# Designing a minibinder for a Colwelliaceae response regulatory domain

The target is a response regulatory domain-containing protein from Colwelliaceae.

Target sequence: MTETANVAQRASNNLILLIDDQPIFLKAIAALLEELGYRVTPTSCPMEAIQFFKEKSYFLVLCDLYMSSLSGYKLLTRFNHDKPEQVCCLMTGAELDEPLLKKTLRLNNVKGYIKKPIKFEELDRLLANIKKQQLSV

Starting binder: SPLTEEERREARRQAKKERPEVLQVFGLALDQLKQLKDPEVIRRKAKEVKEESIRDLKEITREAGEGDGMIKDPVKLIKEEFEEFIKKL

This is the structural model for those sequences.
């Protein structure tokens, strides 16, 4: 498959890979994303996230920064290696000056973040921004 | 199969930690769901979250065995918080 075809397919789909190690929280955030018209693949398991990531391309990977088994930094570093063109964003309660957040935001595939607790309008703006950026490429 | 005594002891330690976390995450999830526009969608999703939280609490209790009294009847607390949440919609 050509690089141009892969980029166009990602920009036109509405599929989000949602990663957080709290399953109950995942259900709530998935509902917010579905309200905005996205299809959500939720997972609380980093190994499952890696498998899902291999199988499909996503409009967005939305990943929690602090997870007990594998940090969002390490997971998104792996995703950057495997598919550097896949757009990812962070969910986090971390303050902007925290070193792990800063380090993760410097990854080439991380295009933004949203702070917990998630505000619906901020989520909508983030997703709209990502969509505009992908379509203008 | 039944747990060994050491496994029961470890499960009790984990249950003392995990049960308050389930209750806290349940409340946070309901707060996030209040941002949806349609009350019927909120009710349906809150029920799903409630049912999952109850399943988690029952699994934690089954693994720990009977007699862990750190939080009295956490399933009842989930149900009461859920009913209060629905009442205010």
């Amino acid at each position: 498959m050509t690089e141009t075809a892969n980029v166009a397919q990602r920009a036109s789909n509405n599929l989000i890979l949602l990663i957080d190690d709290q399953p109950i929280f995942l259900k709530a955030i998935a509902a917010l994303l579905e309200e905005l018209g996205y299809r959500v693949t939720p997972t609380s398991c980093p190994m499952e996230a890696i498998q899902f990531f291999k199988e499909k391309s996503y409009f967005l990977v939305l990943c929690d920064l602090y997870m007990s088994s594998l940090s969002g930094y390490k997971l998104l570093t792996r995703f950057n290696h495997d598919k550097p063109e896949q757009v990812c964003c962070l969910m986090t309660g971390a303050e902007l000056d925290e070193p792990l957040l800063k380090k993760t935001l410097r990854l080439n595939n991380v295009k933004g973040y949203i702070k917990k607790p998630i505000k619906f309008e901020e989520l909508d703006r983030l997703l709209a921004n990502i969509k505009k950026q992908q379509l203008s490429v | 199969s039944p747990l060994t005594e050491e496994e029961r002891r470890e499960a009790r330690r984990q249950a003392k930690k995990e049960r308050p976390e389930v209750l806290q995450v349940f409340g946070l999830a309901l707060d996030q769901l209040k941002q949806l526009k349609d009350p019927e969608v909120i009710r349906r999703k809150a029920k799903e979250v409630k049912e999952e939280s109850i399943r988690d609490l029952k699994e934690i209790t089954r693994e720990a065995g009977e007699g862990d009294g750190m939080i009295k009847d956490p399933v009842k607390l989930i149900k009461e918080e859920f009913e209060e949440f629905i009442k205010k919609l």

All structures and binding outcomes here are computed, not measured.

## Contacts along the target's helix

Q: Can I order the binder with Val22Met + Leu36Tyr without worrying about losing binding?

A: No, predicted binding drops sharply, and no reliable complex emerges. Binder Val22 only grazes target Ile24, but Leu36 nestles against target Ala31, Leu32 and Glu35, where tyrosine may fit poorly. The starting binder remains the template, the best design so far, on which each trial builds.

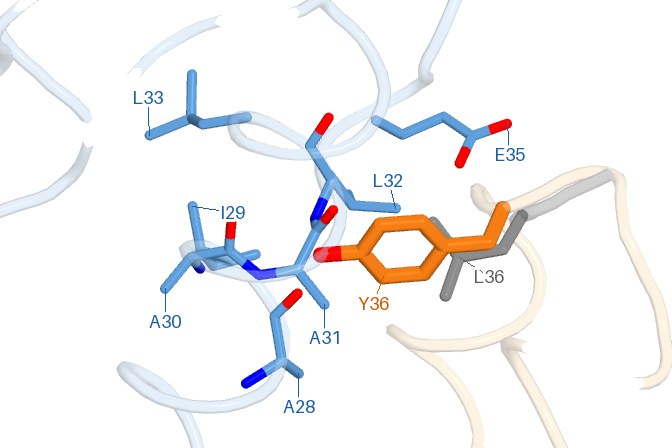
Leu36Tyr, overlaid on the template's pose near target Ala31, Leu32 and Glu35, with the old side chain gray, the new one orange and target residues blue. Each close-up shows one of several predicted models, with close polar atoms joined by dashes; the text follows the consensus of the predictions, so the two can differ.

Q: Lys45Glu + Glu52Lys would impair recognition of the target. True?

A: True, predicted recognition is severely impaired, with no dependable pose. Binder Lys45 forms a salt bridge with target Glu34, and binder Glu52 lies against target Lys27. The swap plausibly sets like charges together at both sites.

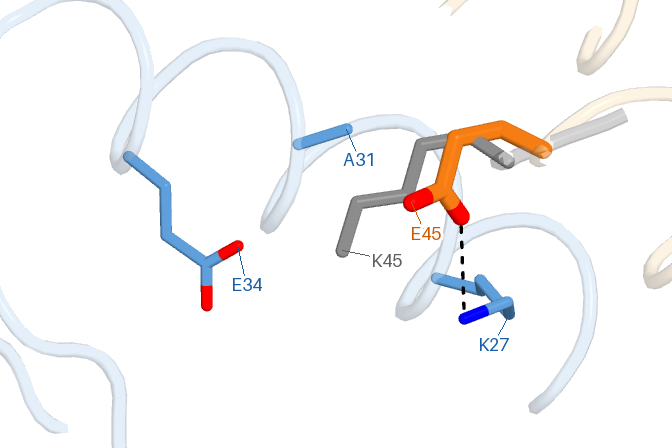
Lys45Glu with target Lys27, Ala31 and Glu34.

Q: Does Val25Pro + Gln32Arg + Lys45Leu compromise recognition?

A: Yes, badly; the model cannot place the binder with confidence. Proline may distort the first helix where it meets target Gln22 and Ile24. The other substitutions remove side chains that hydrogen-bond to target Ile118's backbone and pair with target Glu34.

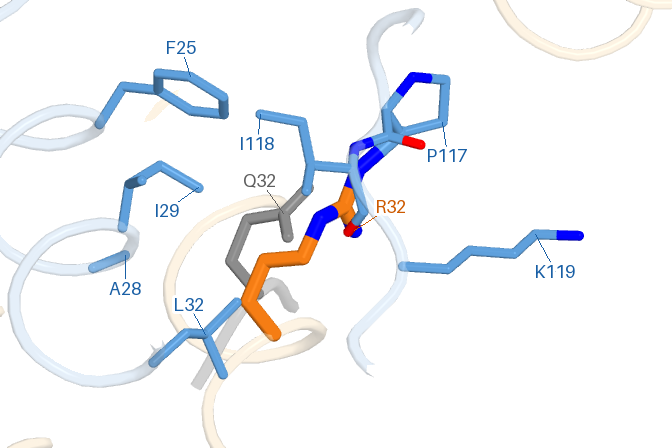
Gln32Arg with target Phe25, Ile29, Pro117 and Ile118.

Q: Does Ala29Pro + Leu33Ile + Lys37Leu hurt or help binding?

A: It hurts greatly in the prediction, leaving the pose uncertain. Binder Ala29 and Leu33 touch target Ile24 and Ala28, while Lys37 only brushes target Glu35. Another proline within the helix is a likely, though unisolated, cause.

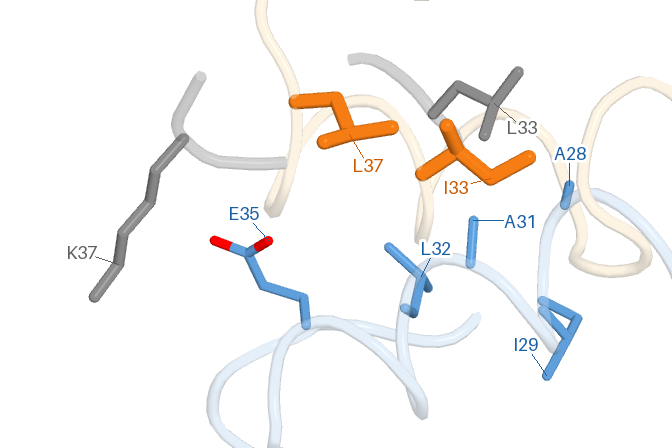
Lys37Leu + Leu33Ile, overlaid on the template's pose near target Ala28, Leu32 and Glu35.

Q: True or false: Val22Ile + Leu33Tyr makes a weaker binder.

A: True, it is predicted to be much weaker. Binder Ile22 makes no lasting contact. Tyr33 spreads beyond target Ala28 to Lys27 and Ala31, while binder Lys45 loses Ala31 and its salt bridge, so the ring may displace useful contacts.

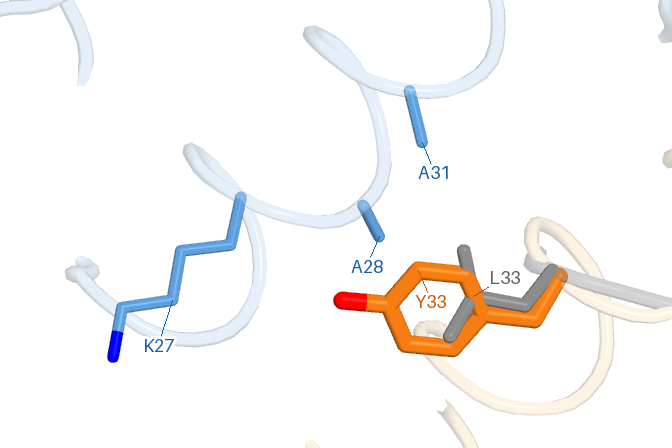
Leu33Tyr with target Lys27, Ala28 and Ala31.

## Around target Ile24 and the Ile118–Phe120 loop

Q: Can I order Val25Ile + Val49Ile without losing binding?

A: Yes, binding should hold roughly steady, and the template stays. Binder Ile25 keeps valine's contacts with target Gln22 and Ile24. On the second helix, Ile49 presses against target Ile24, Lys27 and Ala28, which valine hardly reaches, but the extra packing brings no clear gain.

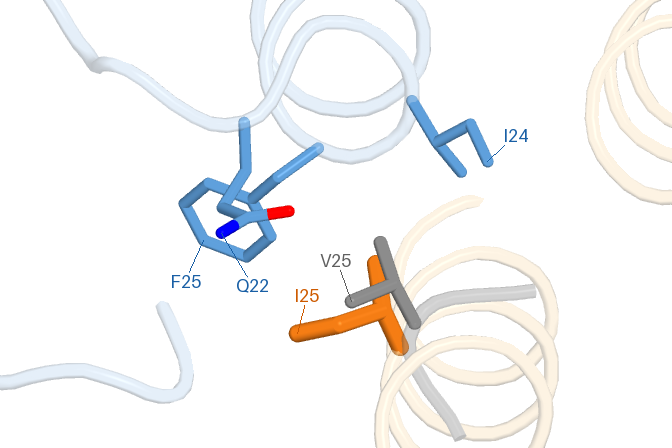
Val25Ile with target Gln22, Ile24 and Phe25.

Q: Gln32Arg + Gln35Leu would impair recognition. True?

A: True, predicted recognition suffers heavily and the binder docks differently. Both glutamines hydrogen-bond to the target loop's backbone, at Ile118 and, for Gln35, also Phe120. These bonds vanish: binder Arg32 pairs with target Glu35 instead, and Leu35 merely leans on Phe120.

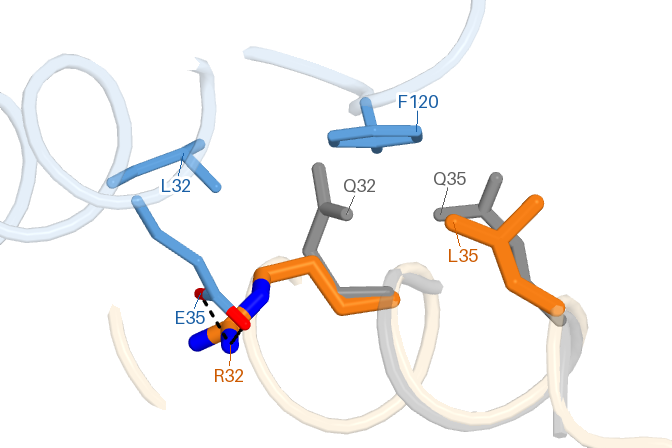
Gln32Arg + Gln35Leu near target Leu32, Glu35 and Phe120, with the old binder overlaid on the new pose.

Q: Does Val25Ile + Lys45His + Asp56Thr compromise recognition?

A: No, predicted recognition improves, and this becomes the template. Binder Ile25 now also reaches target Phe25. His45 stays on target Ala31, trading the Glu34 salt bridge for a hydrogen bond to Glu35. Thr56, like aspartate, only skims target Ile24, though shedding a charge there may help. No single substitution can take the credit.

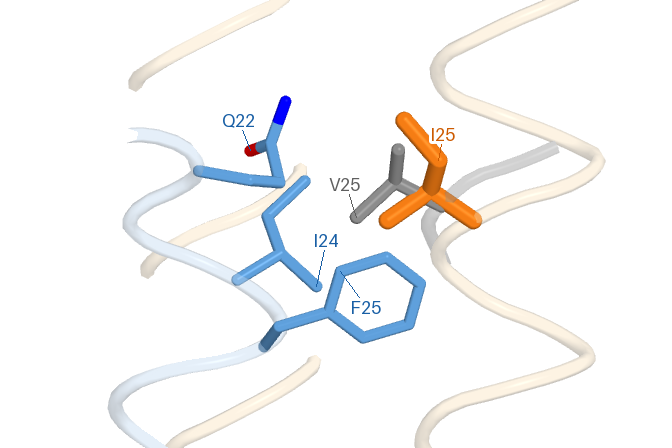
Val25Ile beside target Gln22, Ile24 and Phe25.

Q: Does Leu33Phe + Gln35Thr + Val41Arg hurt or help binding?

A: It hurts, according to the prediction. Binder Phe33 extends from target Ala28 to Ala31 and Leu32, and Arg41 turns a simple contact with target Glu35 into a salt bridge. But Thr35 loses glutamine's backbone hydrogen bonds, which may outweigh those gains.

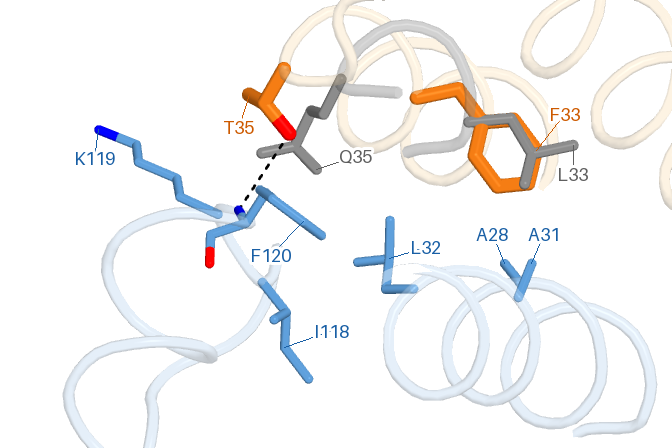
Gln35Thr + Leu33Phe with target Ala28, Leu32, Ile118 and Phe120.

## The target's nonpolar face and its charged edges

Q: True or false: Leu28Met + Leu33Ala + Ser53Thr makes a weaker binder.

A: True, predicted binding falls steeply. Binder Met28 and Thr53 preserve contacts with target Phe25 and Ile24, respectively. Ala33 no longer holds against target Ala28, suggesting that alanine leaves a gap.

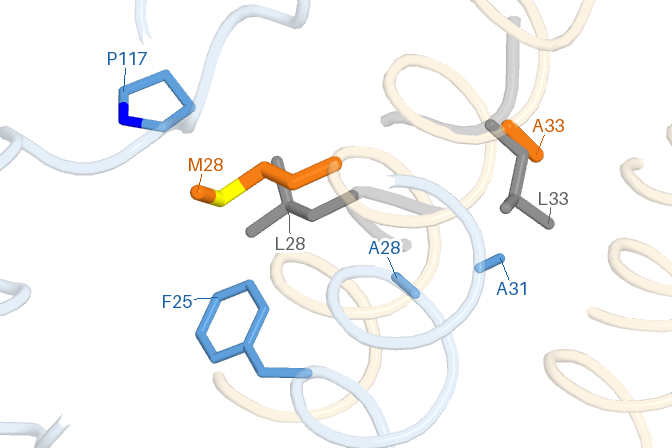
Leu28Met + Leu33Ala with target Phe25, Ala28 and Ala31.

Q: Can I order Leu36Phe + Arg44Lys + Ser53Asn without losing binding?

A: No, binding likely plummets, and no trustworthy pose appears. In the template, binder Leu36 sits among target Leu32, Glu35 and Phe120, Arg44 pairs with Glu35, and Ser53 touches Ile24. Larger side chains at 36 and 53 may crowd these sites.

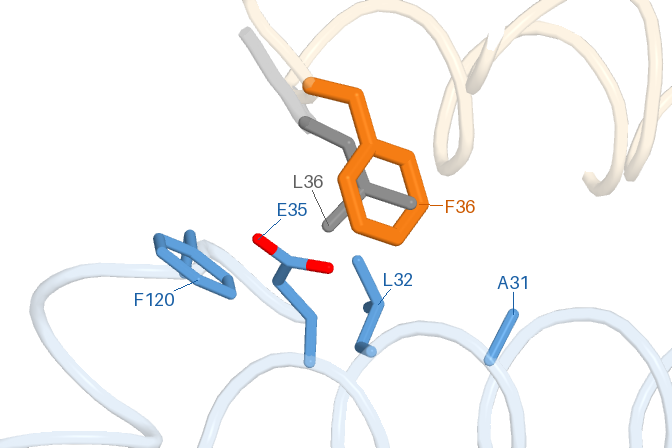
Leu36Phe with target Leu32, Glu35 and Phe120.

Q: Gln32Lys + Glu48Asp would impair recognition. True?

A: True, and the predicted loss is large. Binder Lys32 gives up target Pro117 and Ile118, backbone hydrogen bond included, and rests on Ala28. Position 48 has little contact either way, so a charge in this nonpolar patch is the likelier problem.

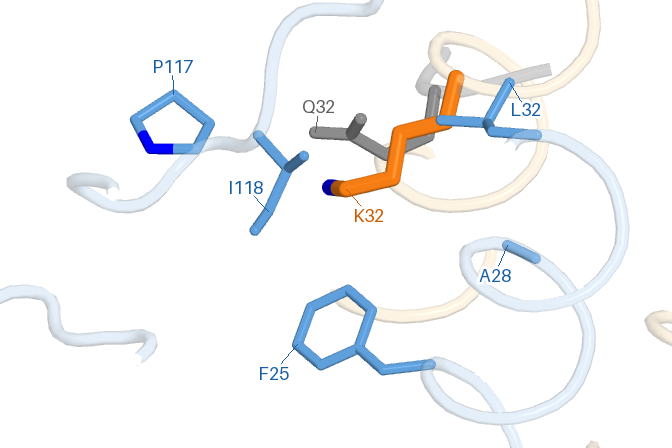
Gln32Lys with target Ala28, Pro117 and Ile118.

Q: Does Val22Ile + Ser53Asp compromise recognition?

A: Yes, severely in the model, which finds no convincing complex. Both binder positions border target Ile24, with Ser53 the firmer contact. Burying aspartate against that hydrocarbon side chain would probably be costly.

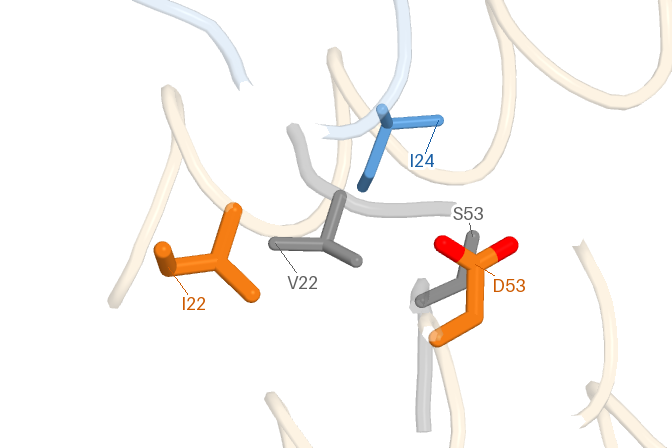
Ser53Asp + Val22Ile, overlaid on the template's pose near target Ile24.

Q: Does Leu36Ala + Val41Leu hurt or help binding?

A: It hurts predicted binding greatly. Binder Ala36 keeps target Glu35 but loses Leu32 and Phe120, while Leu41 moves from Glu35 to Ala31 and Glu34. The pose shifts, and new polar contacts apparently cannot replace the lost packing.

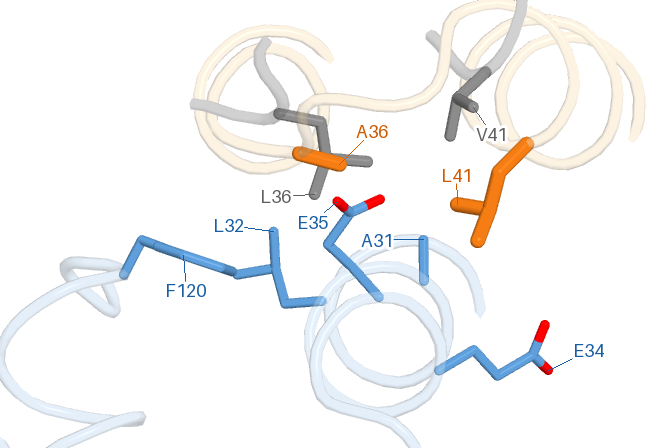
Leu36Ala + Val41Leu with target Ala31, Leu32, Glu34, Glu35 and Phe120.

## Near target Lys27, Ala28 and the loop

Q: True or false: Leu36Glu + Glu52Gln makes a weaker binder.

A: True, it is predicted to be far weaker, with no settled pose. Binder Glu36 would put a negative charge beside target Glu35 and nonpolar Leu32 and Phe120. The change at 52, against target Pro23, Ile24 and Lys27, looks milder.

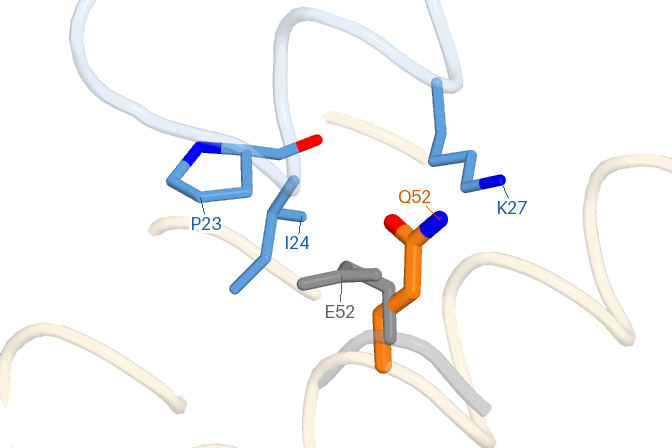
Glu52Gln, overlaid on the template's pose near target Pro23, Ile24 and Lys27.

Q: Can I order Gln32Leu + Glu52Gln without losing binding?

A: Yes, binding should improve, and this becomes the template. Binder Leu32 forgoes glutamine's hydrogen bond and Pro117 contact but spans target Ala28 and Ile118, a nonpolar setting that plausibly suits it. Gln52 keeps glutamate's neighbours, so the previous trial's loss probably arose from Leu36Glu. The gain comes despite binder Arg55 now lying near the like charge of target Lys27.

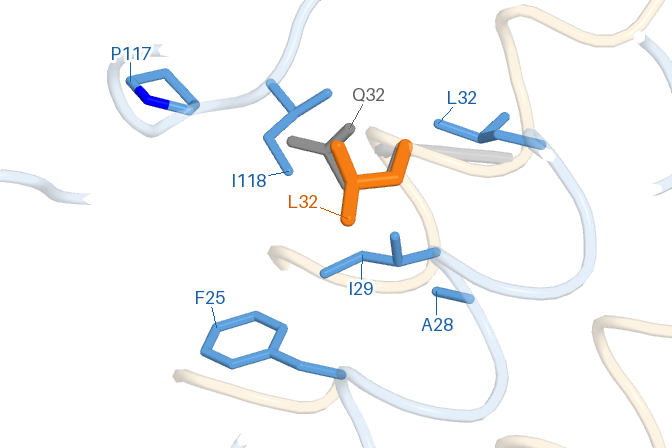
Gln32Leu with target Ala28, Pro117 and Ile118.

Q: Phe26Ala + Gln35Glu + Val49Ala would impair recognition. True?

A: True, predicted recognition collapses, with no reliable docking. Glutamate lacks the amide with which binder Gln35 can donate hydrogen bonds to the target loop. Ala49 would offer less to target Lys27 and Ala28. Binder Phe26 scarcely meets target Ile24 but may support the fold.

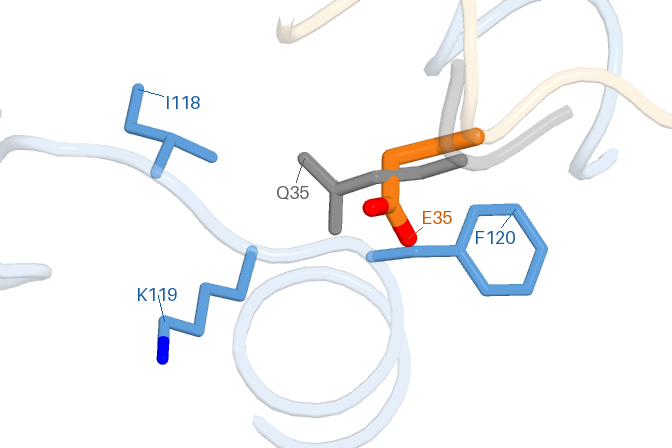
Gln35Glu with target Ile118, Lys119 and Phe120.

Q: Does Ile25Val + Gln52Leu compromise recognition?

A: Yes, predicted recognition declines. Both positions keep their target partners, yet binder Leu28, Val49 and Ser53 lose contact with target Phe25, Ala28 and Ile24, respectively. The interface seems to loosen, though the contacts do not reveal which substitution is responsible.

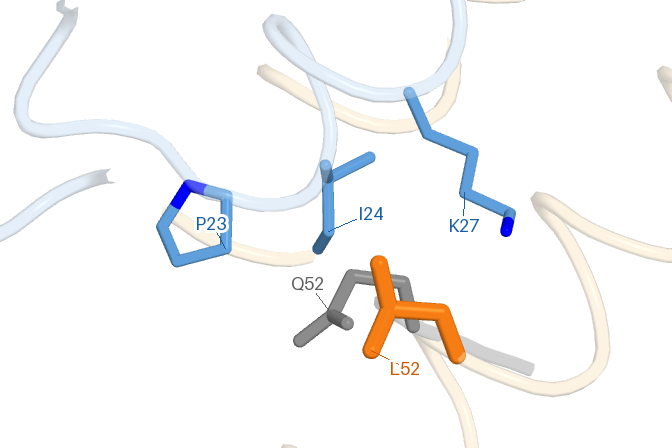
Gln52Leu with target Pro23, Ile24 and Lys27.

## What the target asks of a binder

The best design carries Val25Ile + Gln32Leu + Lys45His + Glu52Gln + Asp56Thr. It is predicted to bind far better than the starting binder, with a confidently modelled interface.

Final binder: SPLTEEERREARRQAKKERPEVLQIFGLALDLLKQLKDPEVIRRHAKEVKEQSIRTLKEITREAGEGDGMIKDPVKLIKEEFEEFIKKL

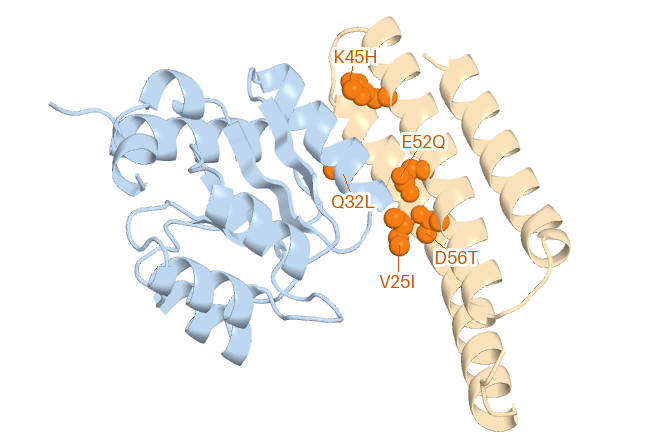
The final complex, with the target pale blue, the binder pale orange and side chains that differ from the start as orange spheres.

The predictions favor medium-sized aliphatic side chains over the target's nonpolar face: binder Ile25 and Leu28 on target Phe25, Leu32 between Ala28 and Ile118, Leu33 and Val49 on Ala28, and Leu36 against Leu32 and Phe120. They also favor keeping binder Gln35 to hydrogen-bond with the backbone of target Ile118 and Phe120. On the binder's second helix, they lean toward uncharged polar residues: His45 by target Ala31, and Gln52, Ser53 and Thr56 around target Ile24.

They disfavor prolines in the first helix, charges at binder positions 32, 36 and 53, aromatic rings or alanine at 33 and 36, and replacing Gln35. Because every trial combines substitutions, these preferences are inferences about each position.